# Designing a minibinder for MxaD

The target is the MxaD protein of Methylobacillus, possibly just one domain of it. The binder has 63 residues and two helices.

Target sequence: MVSSGINVDKQLSVRESVVLEASASEVWATIGLFGDMAWHPALASTEIVHGEEGQPGAMRVLTLKGGGTIHETLTAWDGQEMTLSYSITESVLPVSDYSATLSIQRDGSRSRVLWVSQFNRKPPSDDQAAIEAITGVFQSGLAQLKAVFR

Starting binder: DDDERERIKRSLLNFLMAIINYLMERRRARRDDDGGDDDDEREFREAQEAIAVLMQFIQDILA

The two are predicted to dock like this:
């Protein structure tokens, strides 16, 4: 087992989940595309600007409906396990050292979407502001999925 | 359905307010330099524009 300083360096985490009334494969078809986050209500657009869909190292730019951008790199993608992980390289969000995983677990004919992140605050914001921003992103996205996949 | 719609609105508002507060804090820090650096003025103006559009998005959510 290798212990790394990465875990010591990230002091904040947000974890959200939702149970959806749809199969895992149906939900994955919606949320598993790194280049397409049209399902998230805060975003005006999503574009892969480097690399290819589903390939680690791909980079996307997310544009918020109010303007402002979030630049992310895909760090892991597994269509069979229905999981993807990414990091933020540049954004208007008050976070640094950010990584996250979005995954789906089969729950019979339903599915559970799990969205987990680890990060630090980005000054001048405090820890609470960083947590609130990411919590709002996760909760609004998952609530939208709940509304779509009732 | 109404419960999910309200949850989406509340979560978006929390998210947008966190971004706006961050941009306001960052804008204030840049303004402390009183100097006329073109990059500082541009970043201040860009933050100010982003705040205005996000505030409009908030108004649309509350309408």
């Amino acid at each position: 087992m290798v212990s790394s300083g990465i875990n010591v360096d990230k002091q904040l985490s947000v974890r959200e989940s939702v149970v959806l009334e749809a199969s895992a494969s149906e939900v994955w078809a919606t949320i598993g595309l790194f280049g397409d986050m049209a399902w998230h209500p805060a975003l005006a657009s999503t574009e892969i600007v480097h690399g290819e869909e589903g390939q680690p190292g791909a980079m996307r730019v997310l544009t918020l409906k109010g303007g402002g951008t979030i630049h992310e790199t895909l760090t892991a993608w597994d269509g069979q396990e229905m999981t993807l992980s990414y990091s933020i390289t540049e954004s208007v969000l008050p976070v640094s050292d950010y990584s996250a995983t979005l995954s789906i677990q089969r729950d019979g004919s339903r599915s559970r979407v799990l969205w987990v992140s680890q990060f630090n605050r980005k000054p001048p914001s405090d820890d609470q502001a960083a947590i609130e921003a990411i919590t709002g992103v996760f909760q609004s996205g998952l609530a939208q999925l709940k509304a779509v996949f009732r | 359905d109404d419960d999910e719609r309200e949850r989406i609105k509340r979560s978006l508002l929390n998210f947008l307010m966190a971004i706006i507060n961050y941009l306001m804090e960052r804008r204030r820090a840049r303004r402390d330099d009183d100097g006329g650096d073109d990059d500082d003025e541009r970043e201040f103006r860009e933050a100010q524009e982003a705040i205005a559009v996000l505030m409009q998005f908030i108004q649309d959510i509350l309408a």

The target's site comprises a helix running through Q128 to A147, the nearby R150, the strand residue L64, and loops around P41, K65, L93 and P124. All structures and binding outcomes here are computed, not measured. Each mutant is made from the best design so far and compared with it.

## 1. D1N, S11T, E25R

Problem: What follows from D1N at the binder's tip, with S11T and E25R in helix 1?

Solution: The mutant underperforms in silico, with no reliable placement on the target. Originally D1 forms a salt bridge with target R150, S11 hydrogen-bonds to target Q139, and E25 touches target P124. Neutral asparagine cannot keep that salt bridge, one possible cost among several.

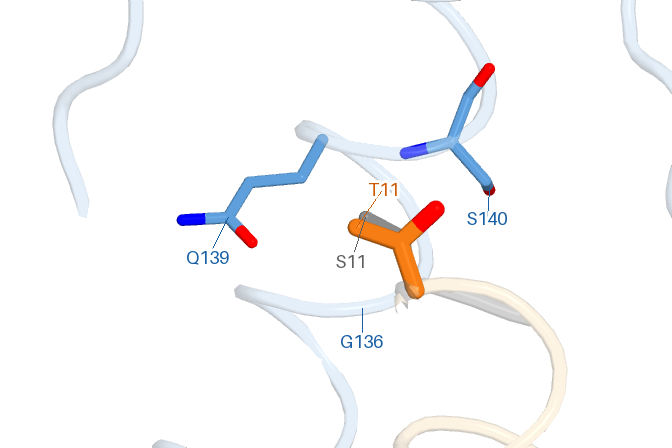
S11T near target G136, Q139 and S140, with the old side chain gray, the new one orange and target residues blue. These views use one predicted model apiece and draw its polar contacts as dashes; a bond that most other predictions lack is treated as absent in the text.

## 2. Y22W, E25I, A50I

Problem: How do Y22W and E25I in helix 1 fare alongside A50I in helix 2?

Solution: They are predicted to bind worse, and the docking becomes uncertain. Y22 lies against target V92, L93, P94 and P124, E25 meets P124, and A50 grazes target G66. Tryptophan or the branched isoleucines may fit these loops poorly.

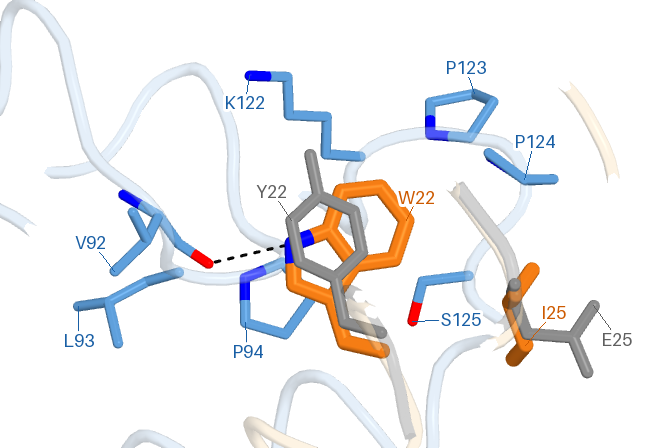
Y22W and E25I by target V92, L93, P94 and P124.

## 3. E4H, F57D

Problem: What happens with E4H in helix 1 and F57D in helix 2?

Solution: The calculation disfavors the pair and finds no dependable pose. Histidine removes the negative charge beside target K146, while aspartate removes the ring resting against target K65. Either loss could matter.

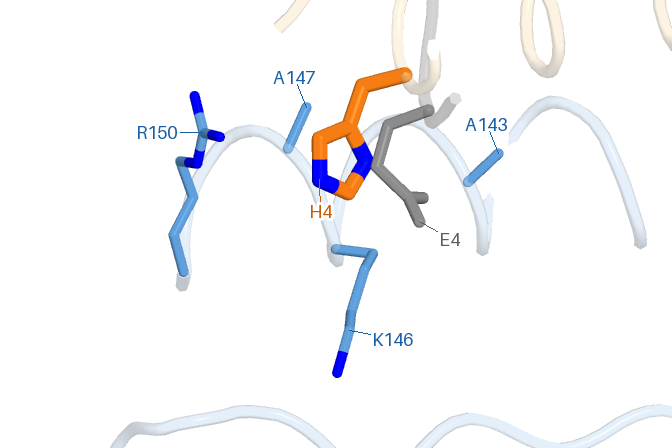
E4H near target K146, A147 and R150.

## 4. E4R, L12I, L54V

Problem: What comes of E4R and L12I in helix 1, plus L54V in helix 2?

Solution: Predicted binding is far worse, and the complex is left unresolved. Arginine brings positive charge toward target K146 and R150, which may repel it. The leucines that meet target P41, A42 and S140 (L12) and G66 (L54) also become beta-branched residues, which suit helices less well.

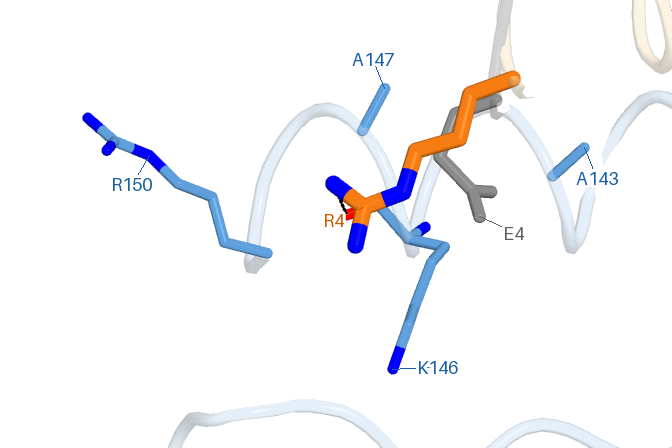
E4R beside target K146 and R150.

## 5. I8M, F15V, Y22L

Problem: How does helix 1 respond to I8M, F15V and Y22L?

Solution: This mutant is computed to be strongly unfavorable, without a trustworthy pose. I8 ordinarily contacts target P41, A143 and Q144, while F15 reaches target A42, L64, L93, A133, G136 and V137. Removing the rings at both 15 and 22 probably leaves hydrophobic surface uncovered.

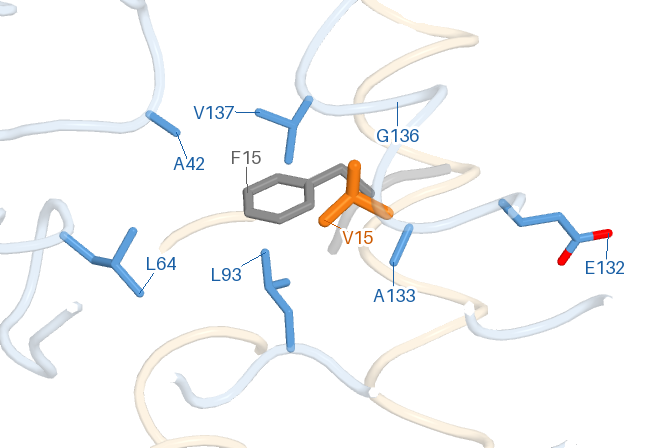
F15V among target L64, L93, A133 and V137.

## 6. E25Q, L54F, D60E

Problem: What is the effect of E25Q in helix 1, with L54F and D60E in helix 2?

Solution: The mutant outperforms the start in silico, and all three mutations are carried forward. Q25 keeps the contact with target P124, and binder Y22 gains target S125. F54 loses leucine's contact with target G66, while position 60 makes no lasting contact before or after. These contacts do not explain the gain.

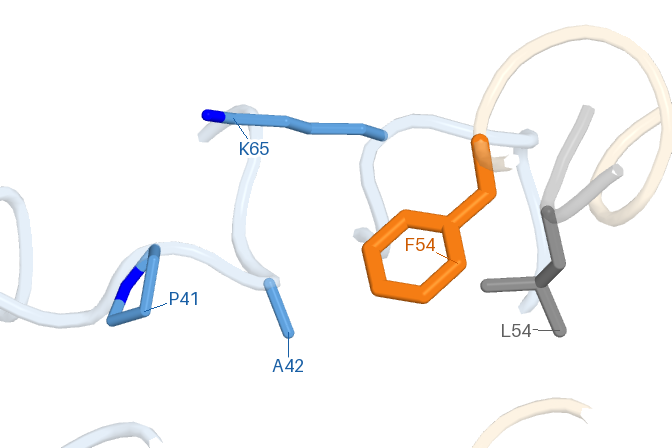
L54F near target P41, A42 and K65, with the old binder overlaid on the new pose.

## 7. A18E, A50D, F57D

Problem: What if A18E in helix 1 joins A50D and F57D in helix 2?

Solution: The calculation strongly disfavors them and cannot place the binder reliably. A18 sits against target E132 and A133, where glutamate could bring crowding and repulsion. The aspartates replace nonpolar side chains near target G66 and K65, so blame cannot be assigned.

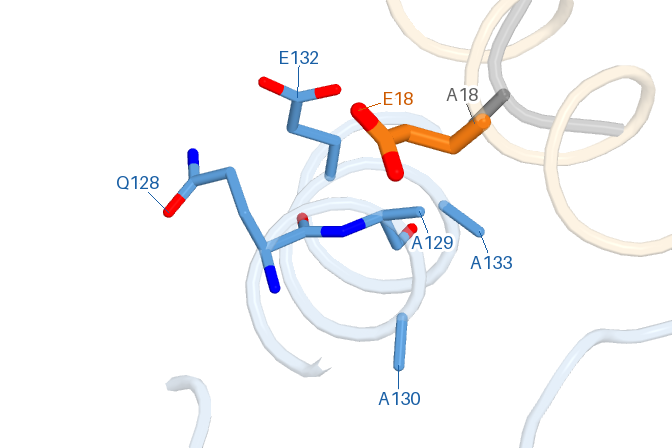
A18E near target A129, E132 and A133, overlaid on the earlier design's pose.

## 8. R7D, F15H, E46M

Problem: How do R7D and F15H in helix 1 combine with E46M in helix 2?

Solution: The mutant is predicted to bind much worse, its position uncertain. R7 had touched target A143, and E46 had no regular partner. Histidine keeps a ring at 15, but a smaller, polar one, plausibly a poor match for target L64, L93 and V137.

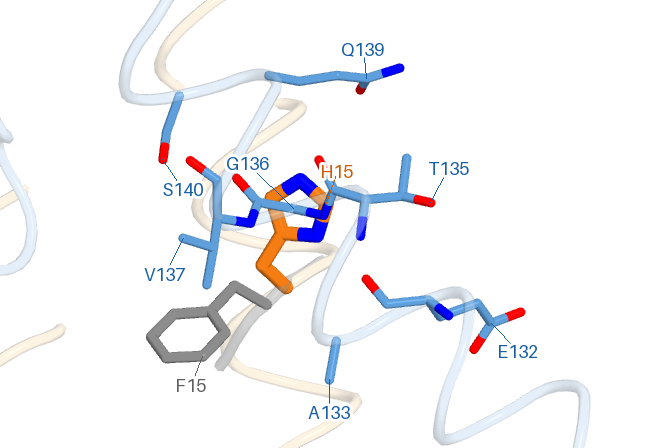
F15H near target A133, G136 and V137, overlaid on the earlier design's pose.

## 9. N14L, Q25A

Problem: What do N14L and Q25A do in helix 1?

Solution: The pair is favored by the calculation, and both are kept. N14 had no persistent contact, whereas leucine lies along target E132, T135 and G136. A25 still reaches target P124. Added nonpolar contact is a likely benefit, though both new residues also favor helix formation.

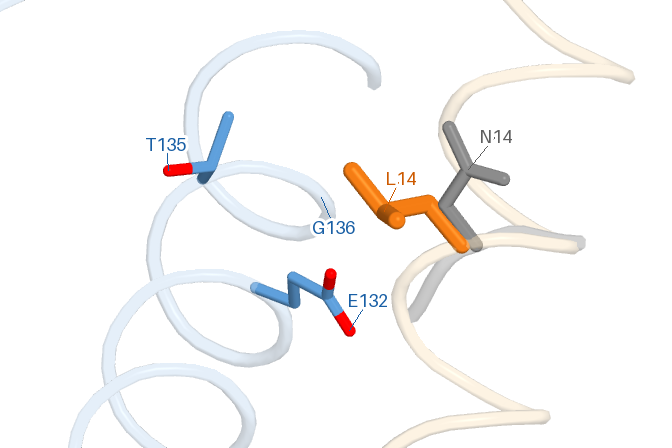
N14L against target E132, T135 and G136.

## 10. S11Q, L14N, Y22F

Problem: Where do S11Q, L14N and Y22F, all in helix 1, lead?

Solution: The mutant underperforms badly in silico, and no clear pose emerges. L14N gives up the leucine just added, and glutamine needs more room than serine beside target Q139 and S140. Y22F removes the hydroxyl from a side chain contacting target P94, P124 and S125. Their separate costs are unknown.

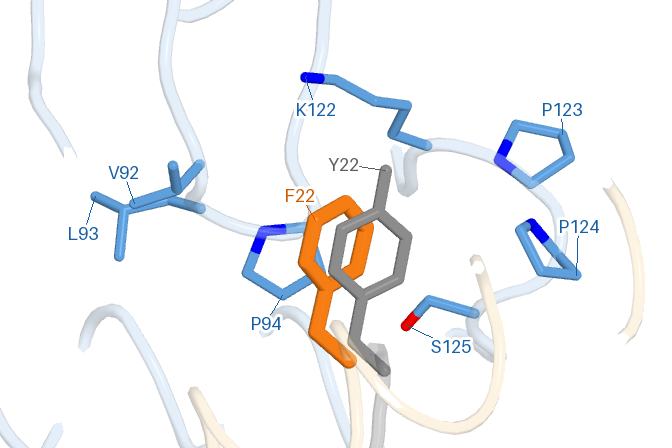
Y22F near target P94, P124 and S125.

## 11. F57Y

Problem: What does F57Y, one added hydroxyl in helix 2, change?

Solution: It is predicted to bind far better and is carried forward. Phenylalanine touched target K65 and G66. Tyrosine keeps K65, reaches target P41 and hydrogen-bonds to its backbone, probably anchoring helix 2.

Other contacts shift too. Binder S11 gains target G136 and a hydrogen bond to the S140 backbone, and A18 gains target A129. Y22 lets go of target P124, and F54 of target G66, which it had been touching in the preceding design.

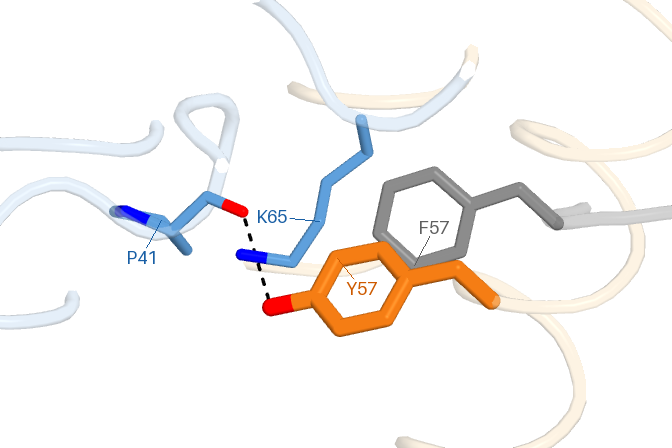
F57Y by target P41 and K65, with the old binder overlaid on the new pose.

## 12. F15A, N21K, A29E

Problem: How does the binder fare with F15A, N21K and A29E in helix 1?

Solution: The combination is computed to be highly unfavorable. A15 keeps target A133 and G136 but loses L64, L93 and V137. Positions 21 and 29 retain target A129 and P124, respectively. Binder Y22 gains target V92, K122 and P124, while S11 loses its bond to target S140. The vacated hydrophobic patch is the likeliest cause.

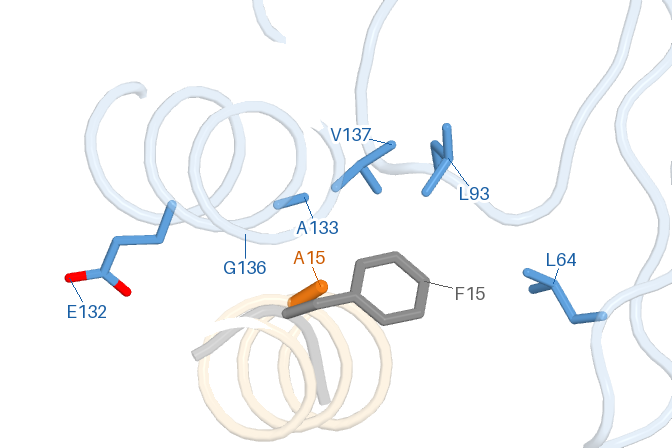
F15A facing target L64, L93, A133 and V137.

## 13. E4D, N21K, G35K

Problem: What results from E4D and N21K in helix 1, with G35K in the connecting loop?

Solution: This mutant outperforms the best design so far in silico, and all three mutations stay. D4 keeps target A147 and trades K146 for a salt bridge with R150. K21 keeps target A129 and adds a salt bridge with D126. Position 35 remains out of contact, and S11 loses target G136. The charge pairs plausibly help, suggesting that N21K was not what harmed mutant 12.

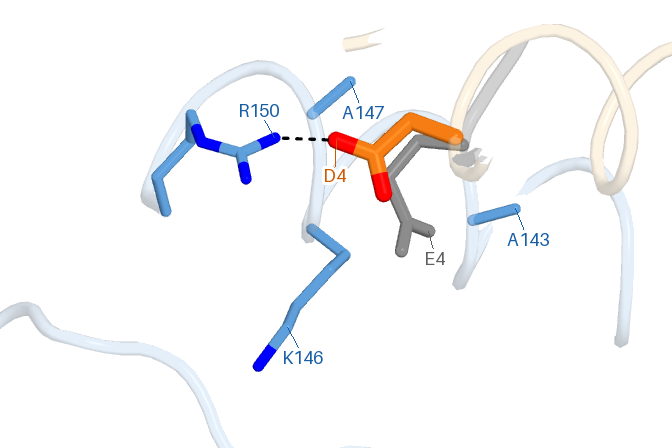
E4D near target K146, A147 and R150.

## 14. A29E, F54N, Y57F

Problem: What happens when A29E in helix 1 accompanies F54N and Y57F in helix 2?

Solution: Predicted binding is worse. E29 only brushes target P124. F54, by now against target A42 and K65, gives way to an asparagine hydrogen-bonded to the target's G66 backbone. F57 touches K65 and G66 but loses the bond to target P41, a probable cost given mutant 11.

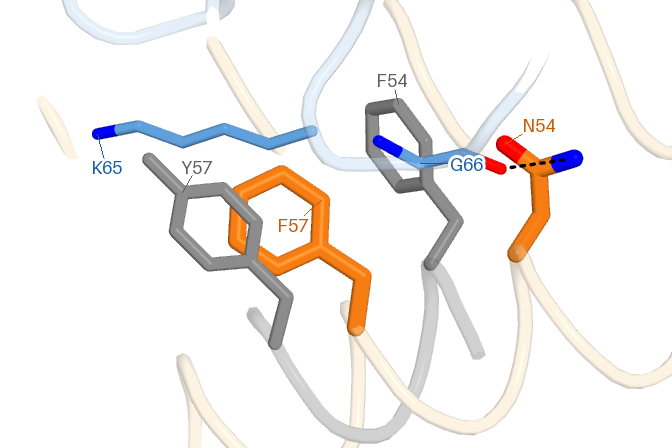
Y57F and F54N by target K65 and G66, with the old binder overlaid on the new pose.

## 15. F54Q, Y57V

Problem: How does helix 2 take to F54Q and Y57V?

Solution: The calculation disfavors this pair. Q54 exchanges target A42 and K65 for a hydrogen bond to the G66 backbone. V57 loses target P41 and only skims K65 and G66. The new bond apparently cannot make up for the missing rings and tyrosine's bond.

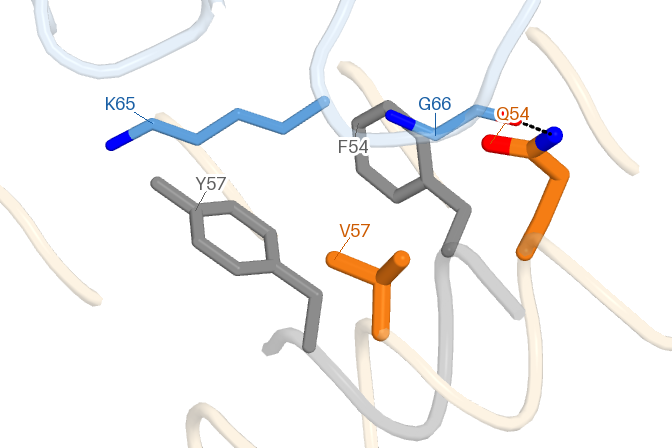
F54Q and Y57V by target K65 and G66, with the old binder overlaid on the new pose.

## 16. Y22K, R26M

Problem: What do Y22K and R26M bring to helix 1?

Solution: The mutant underperforms in silico. K22 keeps target P94 and hydrogen-bonds to the V92 backbone, but loses S125. M26 touches target P124 as arginine did, while binder I19 loses target L93. A flexible lysine may cover these loops less well than tyrosine.

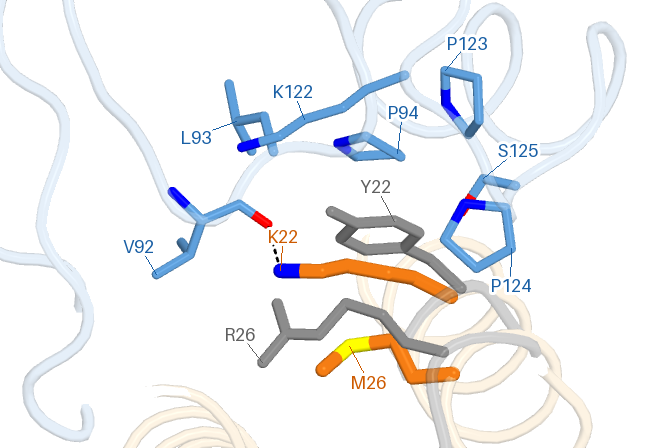
Y22K and R26M near target V92, P94, P124 and S125.

## 17. A18G

Problem: What difference does A18G make in helix 1?

Solution: Predicted binding is essentially unchanged, and alanine stays. Alanine rests against target A129, E132 and A133, whereas glycine only grazes these and P94. Binder K21 gains target E132, and S11 loses its bond to target S140. The methyl group seems dispensable.

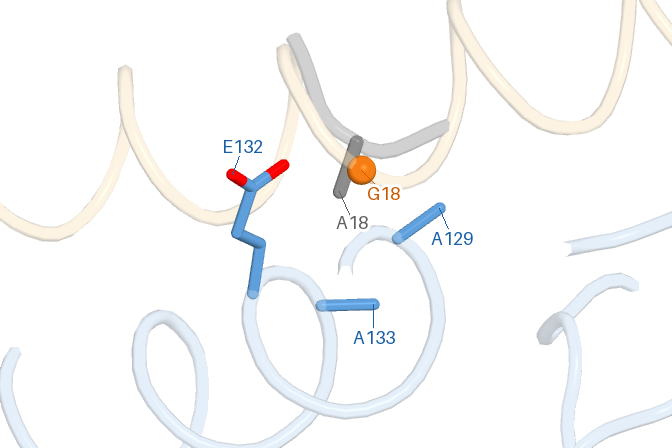
A18G opposite target A129, E132 and A133.

## What this target wants

The best design overall is mutant 13, predicted to bind far better than the start, with a confidently modelled interface. Relative to the start it carries E4D, N14L, N21K, E25A, G35K, L54F, F57Y and D60E.

Final binder: DDDDRERIKRSLLLFLMAIIKYLMARRRARRDDDKGDDDDEREFREAQEAIAVFMQYIQEILA

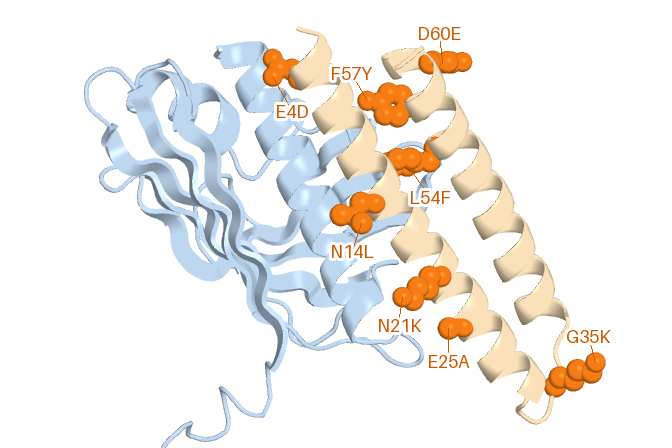
The final complex, with the target pale blue, the binder pale orange and side chains that differ from the start as orange spheres.

The predictions favor a nonpolar face on helix 1, centered on F15 against target L64, L93 and V137. Binder I8, L12, L14 and I19 extend that face, and Y22 covers target P94. Small residues fit where the target helix comes close: serine at 11, and alanine or glycine at 18.

At the edges, the favored designs pair binder D1 and D4 with target R150, and K21 with target D126. On helix 2, F54 meets target A42 and K65. Y57, bonding to the target's P41 backbone, is the only mutation computed to help on its own.

The predictions argue against smaller or more polar residues at 15, replacing either tyrosine, losing the negative charge at 4, and glutamate at 18. Most of these warnings come from combined mutations, so each is an inference.